The target is a PD-(D/E)XK endonuclease-like domain-containing protein from Candidatus Woesearchaeota archaeon, or possibly one domain of it.

Target sequence: MVGQQSEARLVNRWLAKFHRTDPQWTRVRLGQVANHKEAKMYSVILRWADAVFLHDGKIHIVEGKLRPAPGAFGQLELYAELIKVTPEFSQYKSWHVVQILLTPIVDLNMVEQAKKKGILYEVFNDF

Starting minibinder sequence: DVLRAVAQAIRSGEALPIRVNGRPALYGRRPLPGRPNPINFIARPRRGAPEEIQVFLPEREGDPPRRKVTVARAELDRLAAQ

In silico complex, binder last:
Amino acid sequence: MVGQQSEARLVNRWLAKFHRTDPQWTRVRLGQVANHKEAKMYSVILRWADAVFLHDGKIHIVEGKLRPAPGAFGQLELYAELIKVTPEFSQYKSWHVVQILLTPIVDLNMVEQAKKKGILYEVFNDF
Amino acid sequence: DVLRAVAQAIRSGEALPIRVNGRPALYGRRPLPGRPNPINFIARPRRGAPEEIQVFLPEREGDPPRRKVTVARAELDRLAAQ
Repeated sequence: MVGQQSEARLVNRWLAKFHRTDPQWTRVRLGQVANHKEAKMYSVILRWADAVFLHDGKIHIVEGKLRPAPGAFGQLELYAELIKVTPEFSQYKSWHVVQILLTPIVDLNMVEQAKKKGILYEVFNDF
Repeated sequence: DVLRAVAQAIRSGEALPIRVNGRPALYGRRPLPGRPNPINFIARPRRGAPEEIQVFLPEREGDPPRRKVTVARAELDRLAAQ
């Protein structure tokens, strides 16, 4: 619980510092299903990215983690697919997707895996 | 000796790309003789002075790499050739 508030602060502080003028959204529902009633009807789990922002003609998906873990890559890979079918972003479905793992710490194995997966490893510890 | 290890890791392509506070950087770990743990480092060109490389090193063994040493790019190139 406490870590979730700190992760929100990490993401919000980073966006404010480096992407303040970029179009952006936080706590972004992704996928074609809009609400819990439809999710139950179609057997879908609603998914929420920490942030999405537009920069240089690309759409960026951000996952903030106080301690990076392998699950973050699975989330980012899924979100890159879901955003293409998210009605709120349909005008951007052909845009290149940039995936960002945002974290205050460095972990060698996670940096290496991020490189292999084409995911940006962004370090930010001023929050 | 530590800076030589950093320079060699950078030249060899062993150091990995990351971004630190919105700027590109290289991250690496290199074992050194006589030390039980590898040395972590972050390196990047100085903003506005790309001939100068900022190298961030641990203050003590096991610390995060936060102690800054500024080194000429030419000096790092020289150290890597040793």

All structures and binding effects described here were computed, and none was observed in an experiment.

## Variant 1: lysines at 19, 21 and 29

The starting design was the first baseline, the design against which a variant was compared. Its arginine 19, asparagine 21 and arginine 29 were each changed to lysine. Their original contacts were unknown, because the starting design could not be placed reliably on the target.

The combination was predicted to impair binding, and it was dropped. The variant's position was also uncertain, leaving no contacts to explain the difference.

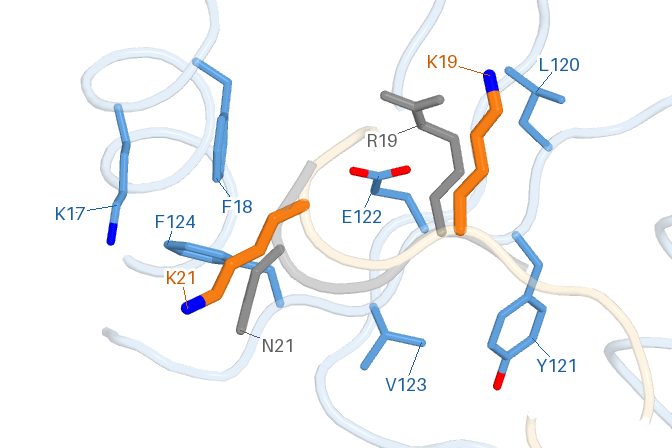
Binder asparagine 21 and arginine 19 to lysine near target Phe18 and Leu120 to Phe124, with old side chains in gray, new ones in orange and target residues in blue. Each close-up shows one of several predicted models, with close polar atoms joined by dashes; the description keeps to bonds found in a majority of the models.

## Variant 2: position 22

Next came glycine 22 to glutamate, in the loop after the binder's first strand. Like the rest of the starting design, the glycine had no dependable contacts.

This replacement was predicted to be strongly beneficial, and it became the baseline. The binder now had a defined position, with Glu22 lying against the target's Trp14, Phe18 and His19. It hydrogen-bonded to that histidine and, through the backbone, to target Glu122. Glutamate probably supplied two things glycine could not: a carbon stem to cover aromatic rings and a polar tip for the histidine. These apparently outweighed the nearby negative charge of Glu122.

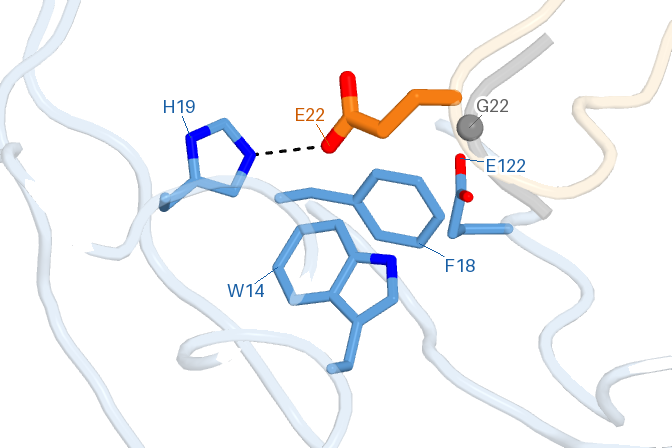
Binder glycine 22 to glutamate, with target Trp14, Phe18, His19 and Glu122.

## Variant 3: position 58

In the binder's fourth strand, a residue with no consistent target contact was changed: proline 58 to methionine.

Binding was predicted to improve, and the methionine was kept. Met58 only grazed target Val106, but nearby binder Glu61 now rested against target Asp107, despite their like charges, and hydrogen-bonded to the backbone of target Leu108. Binder Tyr27 lost its contact with target Val111. Since proline restricts the backbone, removing it may have let the following loop settle against the target.

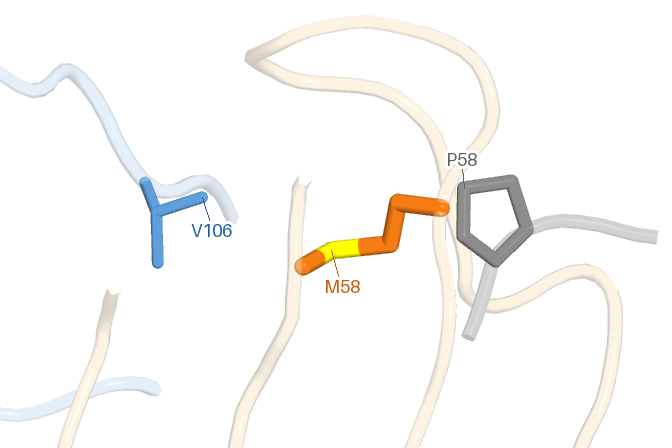
Binder proline 58 to methionine, with target Val106.

## Variant 4: position 71

Valine 71 to isoleucine added one carbon to a residue in the binder's fifth strand that made no regular contact with the target.

The predicted effect was neutral, so the baseline stood. Ile71 also stayed clear of the target, and the extra carbon presumably had nothing there to act on.

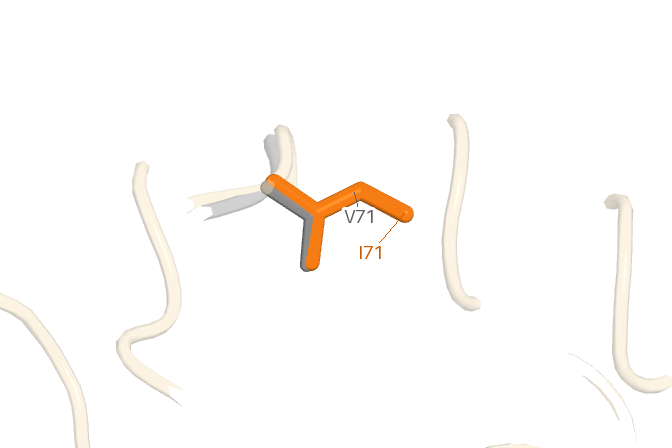
Binder valine 71 to isoleucine, with no target residue near enough to draw.

## Variant 5: position 19

Arginine 19 to tyrosine altered the binder's first strand. The arginine lay against target Leu120 and Glu122 and formed a salt bridge with the latter. Its backbone hydrogen-bonded to the backbone of target Tyr121 and Val123, pairing the two proteins' strands.

This was predicted to be neutral and was not adopted. Tyr19 gave up the salt bridge but retained the packing and the strand pairing. The charge therefore seemed dispensable, at least when another large side chain covered the same surface.

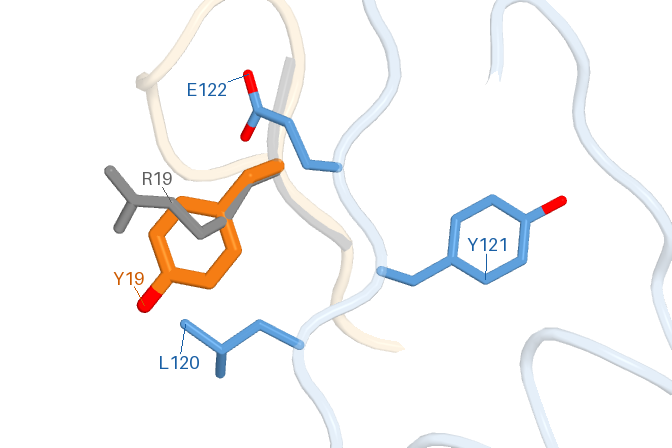
Binder arginine 19 to tyrosine, with target Leu120, Tyr121 and Glu122.

## Variant 6: position 18

One residue earlier in that strand came isoleucine 18 to tryptophan. The isoleucine had nestled against the target's Val111 and Tyr121.

The replacement was predicted to be severely deleterious and was discarded. The binder could no longer be placed with confidence. Neighbouring side chains in a strand point opposite ways, and although position 19 had accepted a ring, position 18 probably faced a space too tight for tryptophan.

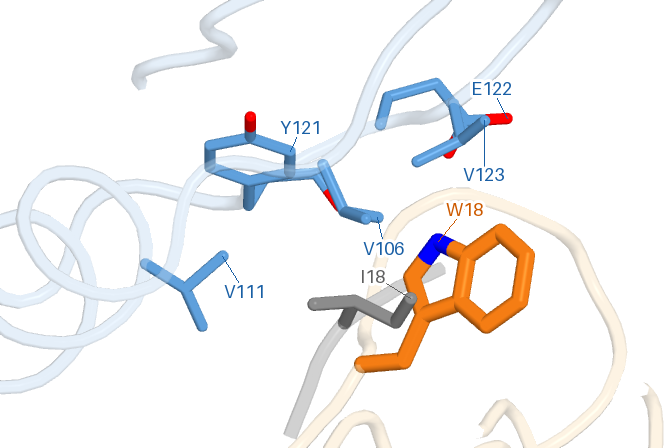
Binder isoleucine 18 to tryptophan, overlaid on the baseline's pose, with target Val106, Val111 and Tyr121 to Val123.

## Variant 7: position 21

Asparagine 21 to alanine shortened a binder loop residue that touched target Phe18 and made backbone hydrogen bonds with target Glu122 and Val123.

Alanine was predicted to impair binding, so the asparagine stayed. Ala21 preserved all those contacts, which left the result unexplained. One possibility is that asparagine, which readily adopts the backbone angles of tight turns, helped hold the loop in shape.

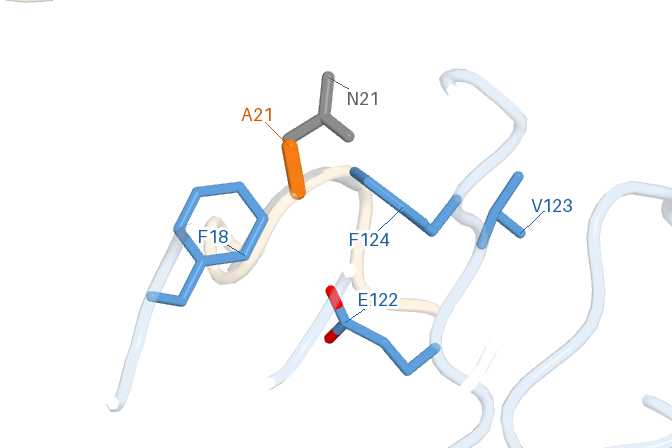
Binder asparagine 21 to alanine, with target Phe18 and Glu122 to Phe124.

## Variant 8: position 74

In the binder's second helix, alanine 74 to serine added a hydroxyl to a residue with no lasting target contact.

A neutral effect was predicted, and the baseline remained. The serine found no partner on the target either, probably because it was too far away.

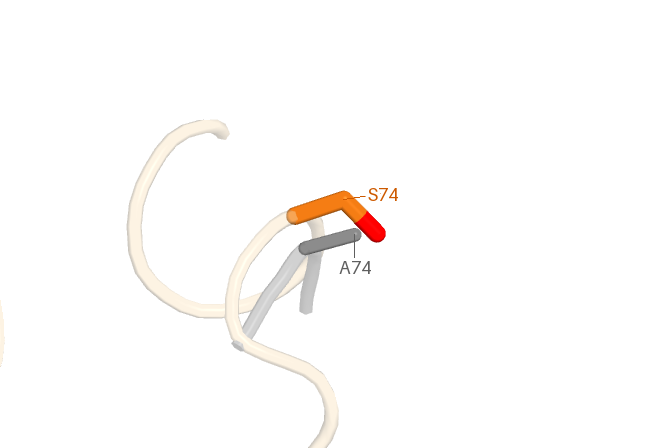
Binder alanine 74 to serine, with no target residue within drawing range.

## Variant 9: positions 18, 22 and 62

This variant combined isoleucine 18 to tyrosine, glutamate 22 to asparagine and glycine 62 to tyrosine. On the target, the isoleucine touched Val111 and Tyr121, the glutamate engaged Trp14, Phe18, His19 and Glu122, and the glycine shared a backbone hydrogen bond with Val106.

Together they were predicted to impair binding greatly, and none was kept. Binder Tyr18 held its predecessor's contacts and added target Val123, but the shorter Asn22 no longer reached target Trp14 or His19. Binder Tyr62 lost the backbone bond and merely brushed target Val106 to Leu108, while binder Glu61 came away from target Asp107. Either loop could have been responsible, as could crowding at position 18.

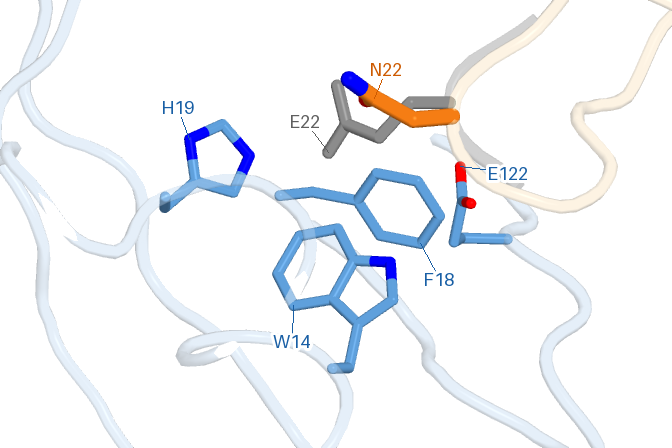
Binder glutamate 22 to asparagine, with target Trp14, Phe18, His19 and Glu122.

## Variant 10: positions 20, 47 and 72

Valine 20 to methionine came with arginine 47 to leucine and alanine 72 to serine. The valine, in the binder's first strand, only skimmed target Glu122 and Val123. The other residues, in a loop and the fifth strand, had no consistent target contacts.

The set was predicted to be beneficial, and all three replacements entered the baseline. Met20 settled against target Val123, while Leu47 and Ser72 stayed out of the interface. Binder Tyr27 regained target Val111, and binder Ile42 met target Val106. The backbone bond to Val106 passed from binder Gly62 to Glu61, which stopped leaning on target Leu108. Methionine's longer nonpolar reach was a plausible cause of the gain, but it was never tested alone.

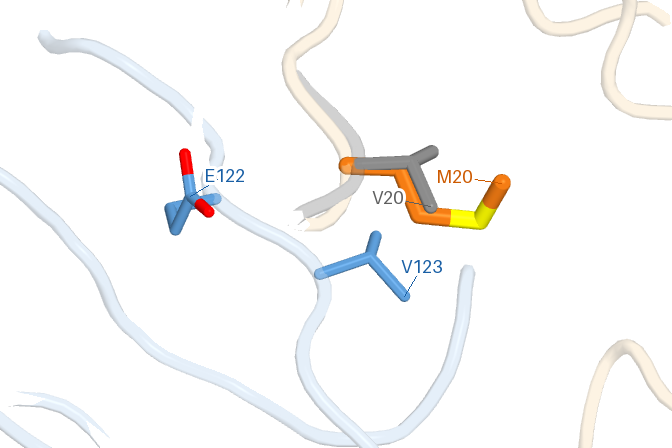
Binder valine 20 to methionine, with target Glu122 and Val123.

## Variant 11: positions 16, 21 and 27

Leucine 16 to asparagine, asparagine 21 to valine and tyrosine 27 to asparagine were made together. The leucine lay against target Val111 and Glu112. The asparagine touched target Phe18 and bonded to Glu122 and Val123, and the tyrosine, on the binder's second strand, covered target Val106, Leu108 and Val111.

A large impairment of binding was predicted, and the baseline was retained. The variant had no reliable position on the target. Small polar amides were probably poor cover for the nonpolar patch around target Val111, though valine may also have strained the binder's loop.

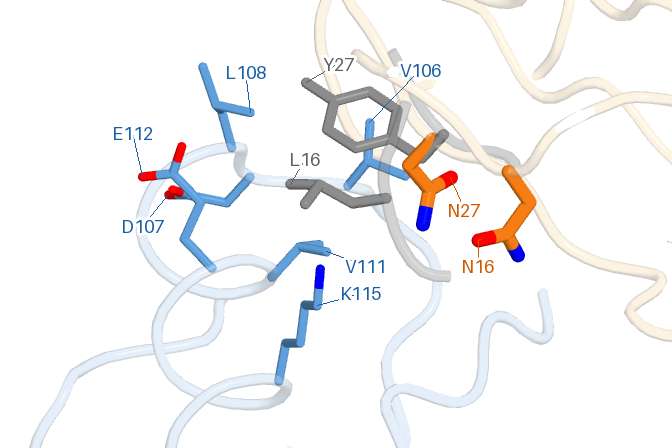
Binder tyrosine 27 and leucine 16 to asparagine, overlaid on the baseline's pose, with target Val106 to Leu108, Val111, Glu112 and Lys115.

## Variant 12: positions 19, 21 and 61

Here the replacements were arginine 19 to phenylalanine, asparagine 21 to methionine and glutamate 61 to phenylalanine. The first two sites bonded to the target strand from Tyr121 to Val123. The glutamate touched target Asp107 and hydrogen-bonded to the backbone of target Val106 and Leu108.

This trio was predicted to be highly deleterious and was set aside. How the variant sat on the target was uncertain. Because position 19 had already tolerated a ring, losing the polar side chains at 21 and 61 seemed the likelier cause.

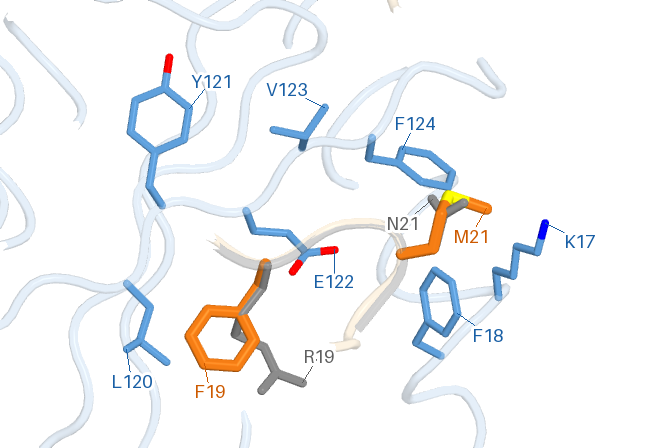
Binder arginine 19 to phenylalanine and asparagine 21 to methionine, with target Lys17, Phe18 and Leu120 to Phe124.

## Variant 13: position 42

Isoleucine 42 to histidine changed a residue in the binder's third strand that rested on target Val106.

Histidine was predicted to impair binding severely and was not carried forward. It made no persistent target contact. Binder Tyr27 also lost target Val111, and binder Glu61 traded its backbone bond with Val106 for packing against target Leu108. A polar ring likely fitted badly into the nonpolar cluster around Val106, unsettling its neighbours.

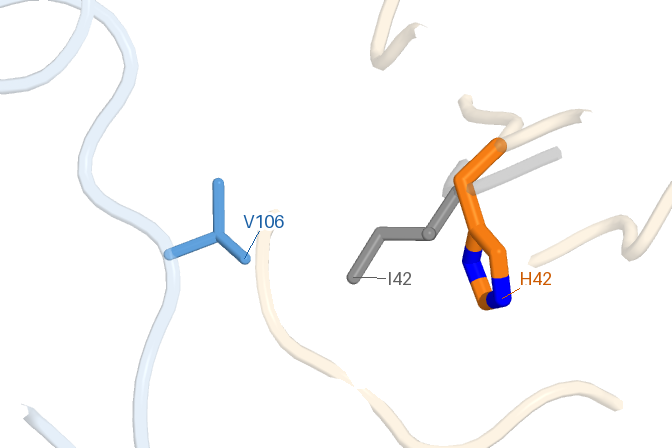
Binder isoleucine 42 to histidine, with target Val106.

## Variant 14: positions 20, 22 and 64

Methionine 20 to serine was combined with glutamate 22 to isoleucine and proline 64 to isoleucine. The methionine touched target Val123, the glutamate reached across target Trp14 and Phe18 to bond with His19, and the proline, in a loop, grazed target Asn125.

The prediction was strongly deleterious, leaving the baseline in place. Binder Ser20 made only slight contact with target Glu122 and Val123. Ile22 kept the target's Trp14 and Phe18 but lost His19, as asparagine had. Binder Ile64 gained target Pro104, while binder Glu61 again exchanged its Val106 bond for contact with Leu108. The losses at 20 and 22 may both have mattered, but their effects could not be separated.

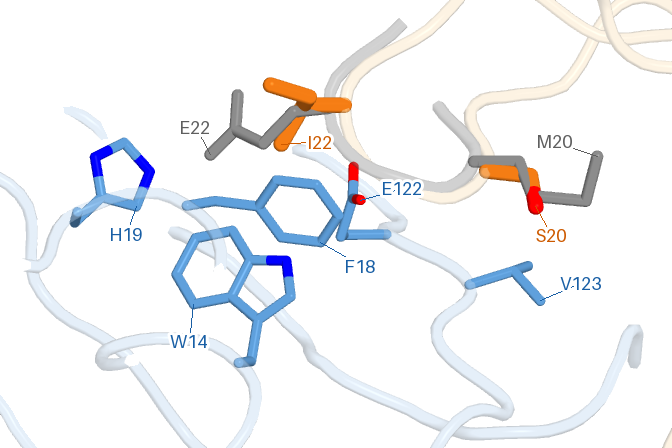
Binder glutamate 22 to isoleucine and methionine 20 to serine, with target Trp14, Phe18, His19, Glu122 and Val123.

## Variant 15: position 16

Leucine 16 to valine removed one carbon from a residue in the binder's first strand that lay against Val111 and Glu112 of a target helix.

That small change was predicted to be highly deleterious, and leucine was retained. Val16 only brushed target Leu108, Val111 and Glu112. Binder Pro17 lost target Lys115, Ile18 lost target Tyr121, and Tyr27 lost target Val111. Being nonpolar was apparently not enough: leucine's reach and shape seemed to seat this whole part of the binder.

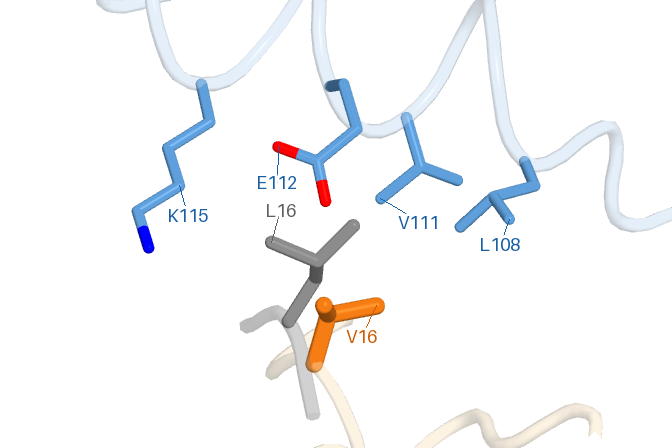
Binder leucine 16 to valine, with target Leu108, Val111, Glu112 and Lys115.

## Variant 16: position 62

Glycine 62 to histidine put a side chain on a binder loop residue that was now only lightly touching target Ile105 and Val106.

Its predicted effect was neutral, and the glycine stayed. His62 hydrogen-bonded to the target's Arg67 and Asp107 and lay against Ile105 and Asp107. Meanwhile, binder Glu61 lost its backbone bond to target Val106 and leaned on Leu108. The gains and losses may simply have cancelled.

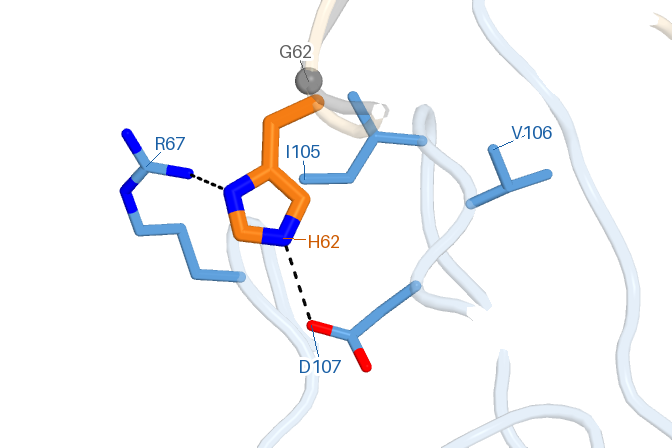
Binder glycine 62 to histidine, with target Arg67, Ile105, Val106 and Asp107.

## Variant 17: positions 21, 27 and 61

This variant joined asparagine 21 to threonine, tyrosine 27 to methionine and glutamate 61 to leucine. On the target, the asparagine met Phe18, Glu122 and Val123, the tyrosine spanned Val106, Leu108 and Val111, and the glutamate engaged Val106 to Leu108.

Binding was predicted to be greatly impaired, so all three were dropped. No dependable binding position emerged. Disturbing both loops and the tyrosine's patch at once probably removed too much support, though no single replacement could be blamed.

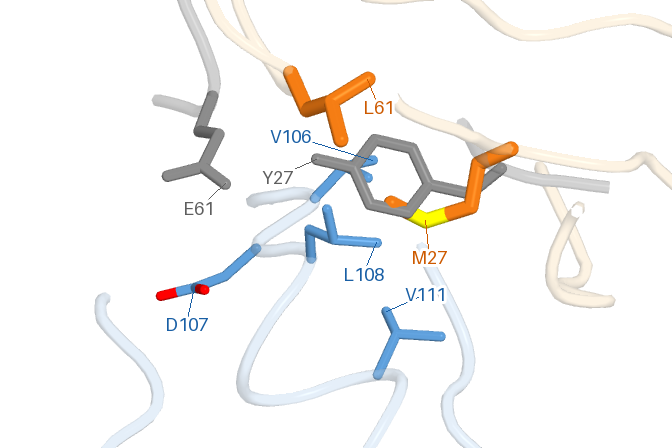
Binder tyrosine 27 to methionine and glutamate 61 to leucine, with target Val106 to Leu108 and Val111.

## Variant 18: position 27

Tyrosine 27 to isoleucine exchanged the binder's ring over target Val106, Leu108 and Val111 for a branched nonpolar side chain.

The exchange was predicted to be strongly deleterious and was not kept. Ile27 touched the same residues, and binder Pro65 gained target Val123. Binder Glu61 lost its backbone bond to target Val106, but that had also happened in the neutral histidine 62 variant. The contacts thus did not explain the size of the effect, although tyrosine's flat shape may have fitted better.

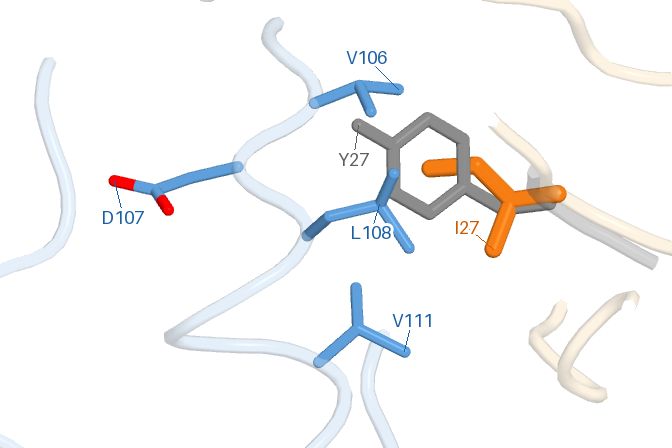
Binder tyrosine 27 to isoleucine, with target Val106 to Leu108 and Val111.

## Variant 19: positions 19, 27 and 66

Arginine 19 to phenylalanine was tried with tyrosine 27 to serine and arginine 66 to lysine. Binder Arg19 paired with the target strand and formed the Glu122 salt bridge, Tyr27 covered target Val106, Leu108 and Val111, and Arg66, in a loop, grazed target Asn125.

These replacements were predicted to impair binding, and the baseline held. Phe19 kept the packing and strand pairing without the salt bridge, and Lys66 still brushed target Asn125. Ser27 reached only target Val106, whose backbone bond with binder Glu61 was lost. Reduced cover at position 27 was a likely contributor, yet the contacts did not show why this variant fared less badly than isoleucine alone.

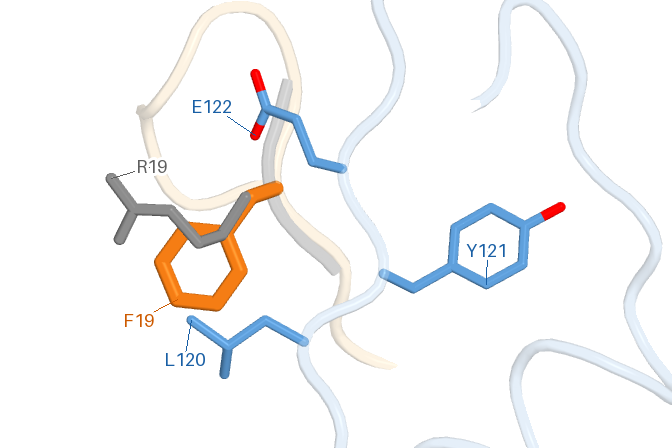
Binder arginine 19 to phenylalanine, with target Leu120, Tyr121 and Glu122.

## The resulting design

The best design overall was variant 10, which carried glycine 22 to glutamate, proline 58 to methionine, valine 20 to methionine, arginine 47 to leucine and alanine 72 to serine. It was predicted to bind far better than the start, and its interface was modelled with confidence.

Final sequence: DVLRAVAQAIRSGEALPIRMNERPALYGRRPLPGRPNPINFIARPRLGAPEEIQVFLMEREGDPPRRKVTVSRAELDRLAAQ

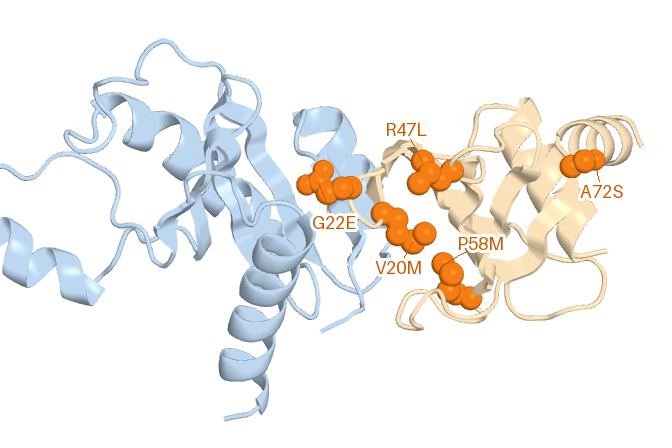
The whole final complex, with the target in pale blue, the binder in pale orange and side chains that differ from the start as orange spheres.

## What this target wants from a binder

The predictions favored a binder strand paired with target Tyr121 to Val123 through the backbone of binder positions 19 and 21. Position 19 accepted arginine or tyrosine, so its salt bridge appeared optional. The best design had methionine at 20, reaching target Val123, and every variant lacking asparagine at 21 fared worse. Glutamate at 22 gave the largest predicted gain, covering target Trp14 and Phe18 while bonding to His19.

Over the target's Val106, Leu108, Val111 and Tyr121, the predictions favored closely fitted, largely nonpolar binder side chains: leucine at 16, isoleucine at 18 and 42, and tyrosine at 27. Beside them, methionine was preferred to proline at 58, with binder Glu61 bonding to the target's backbone at Val106 and Leu108.

They argued against shortening binder position 16, putting tryptophan at 18 or histidine at 42, and giving up the tyrosine at 27. Extra polar contacts at 62 brought no predicted gain, and neither did small changes away from the interface at 71 and 74.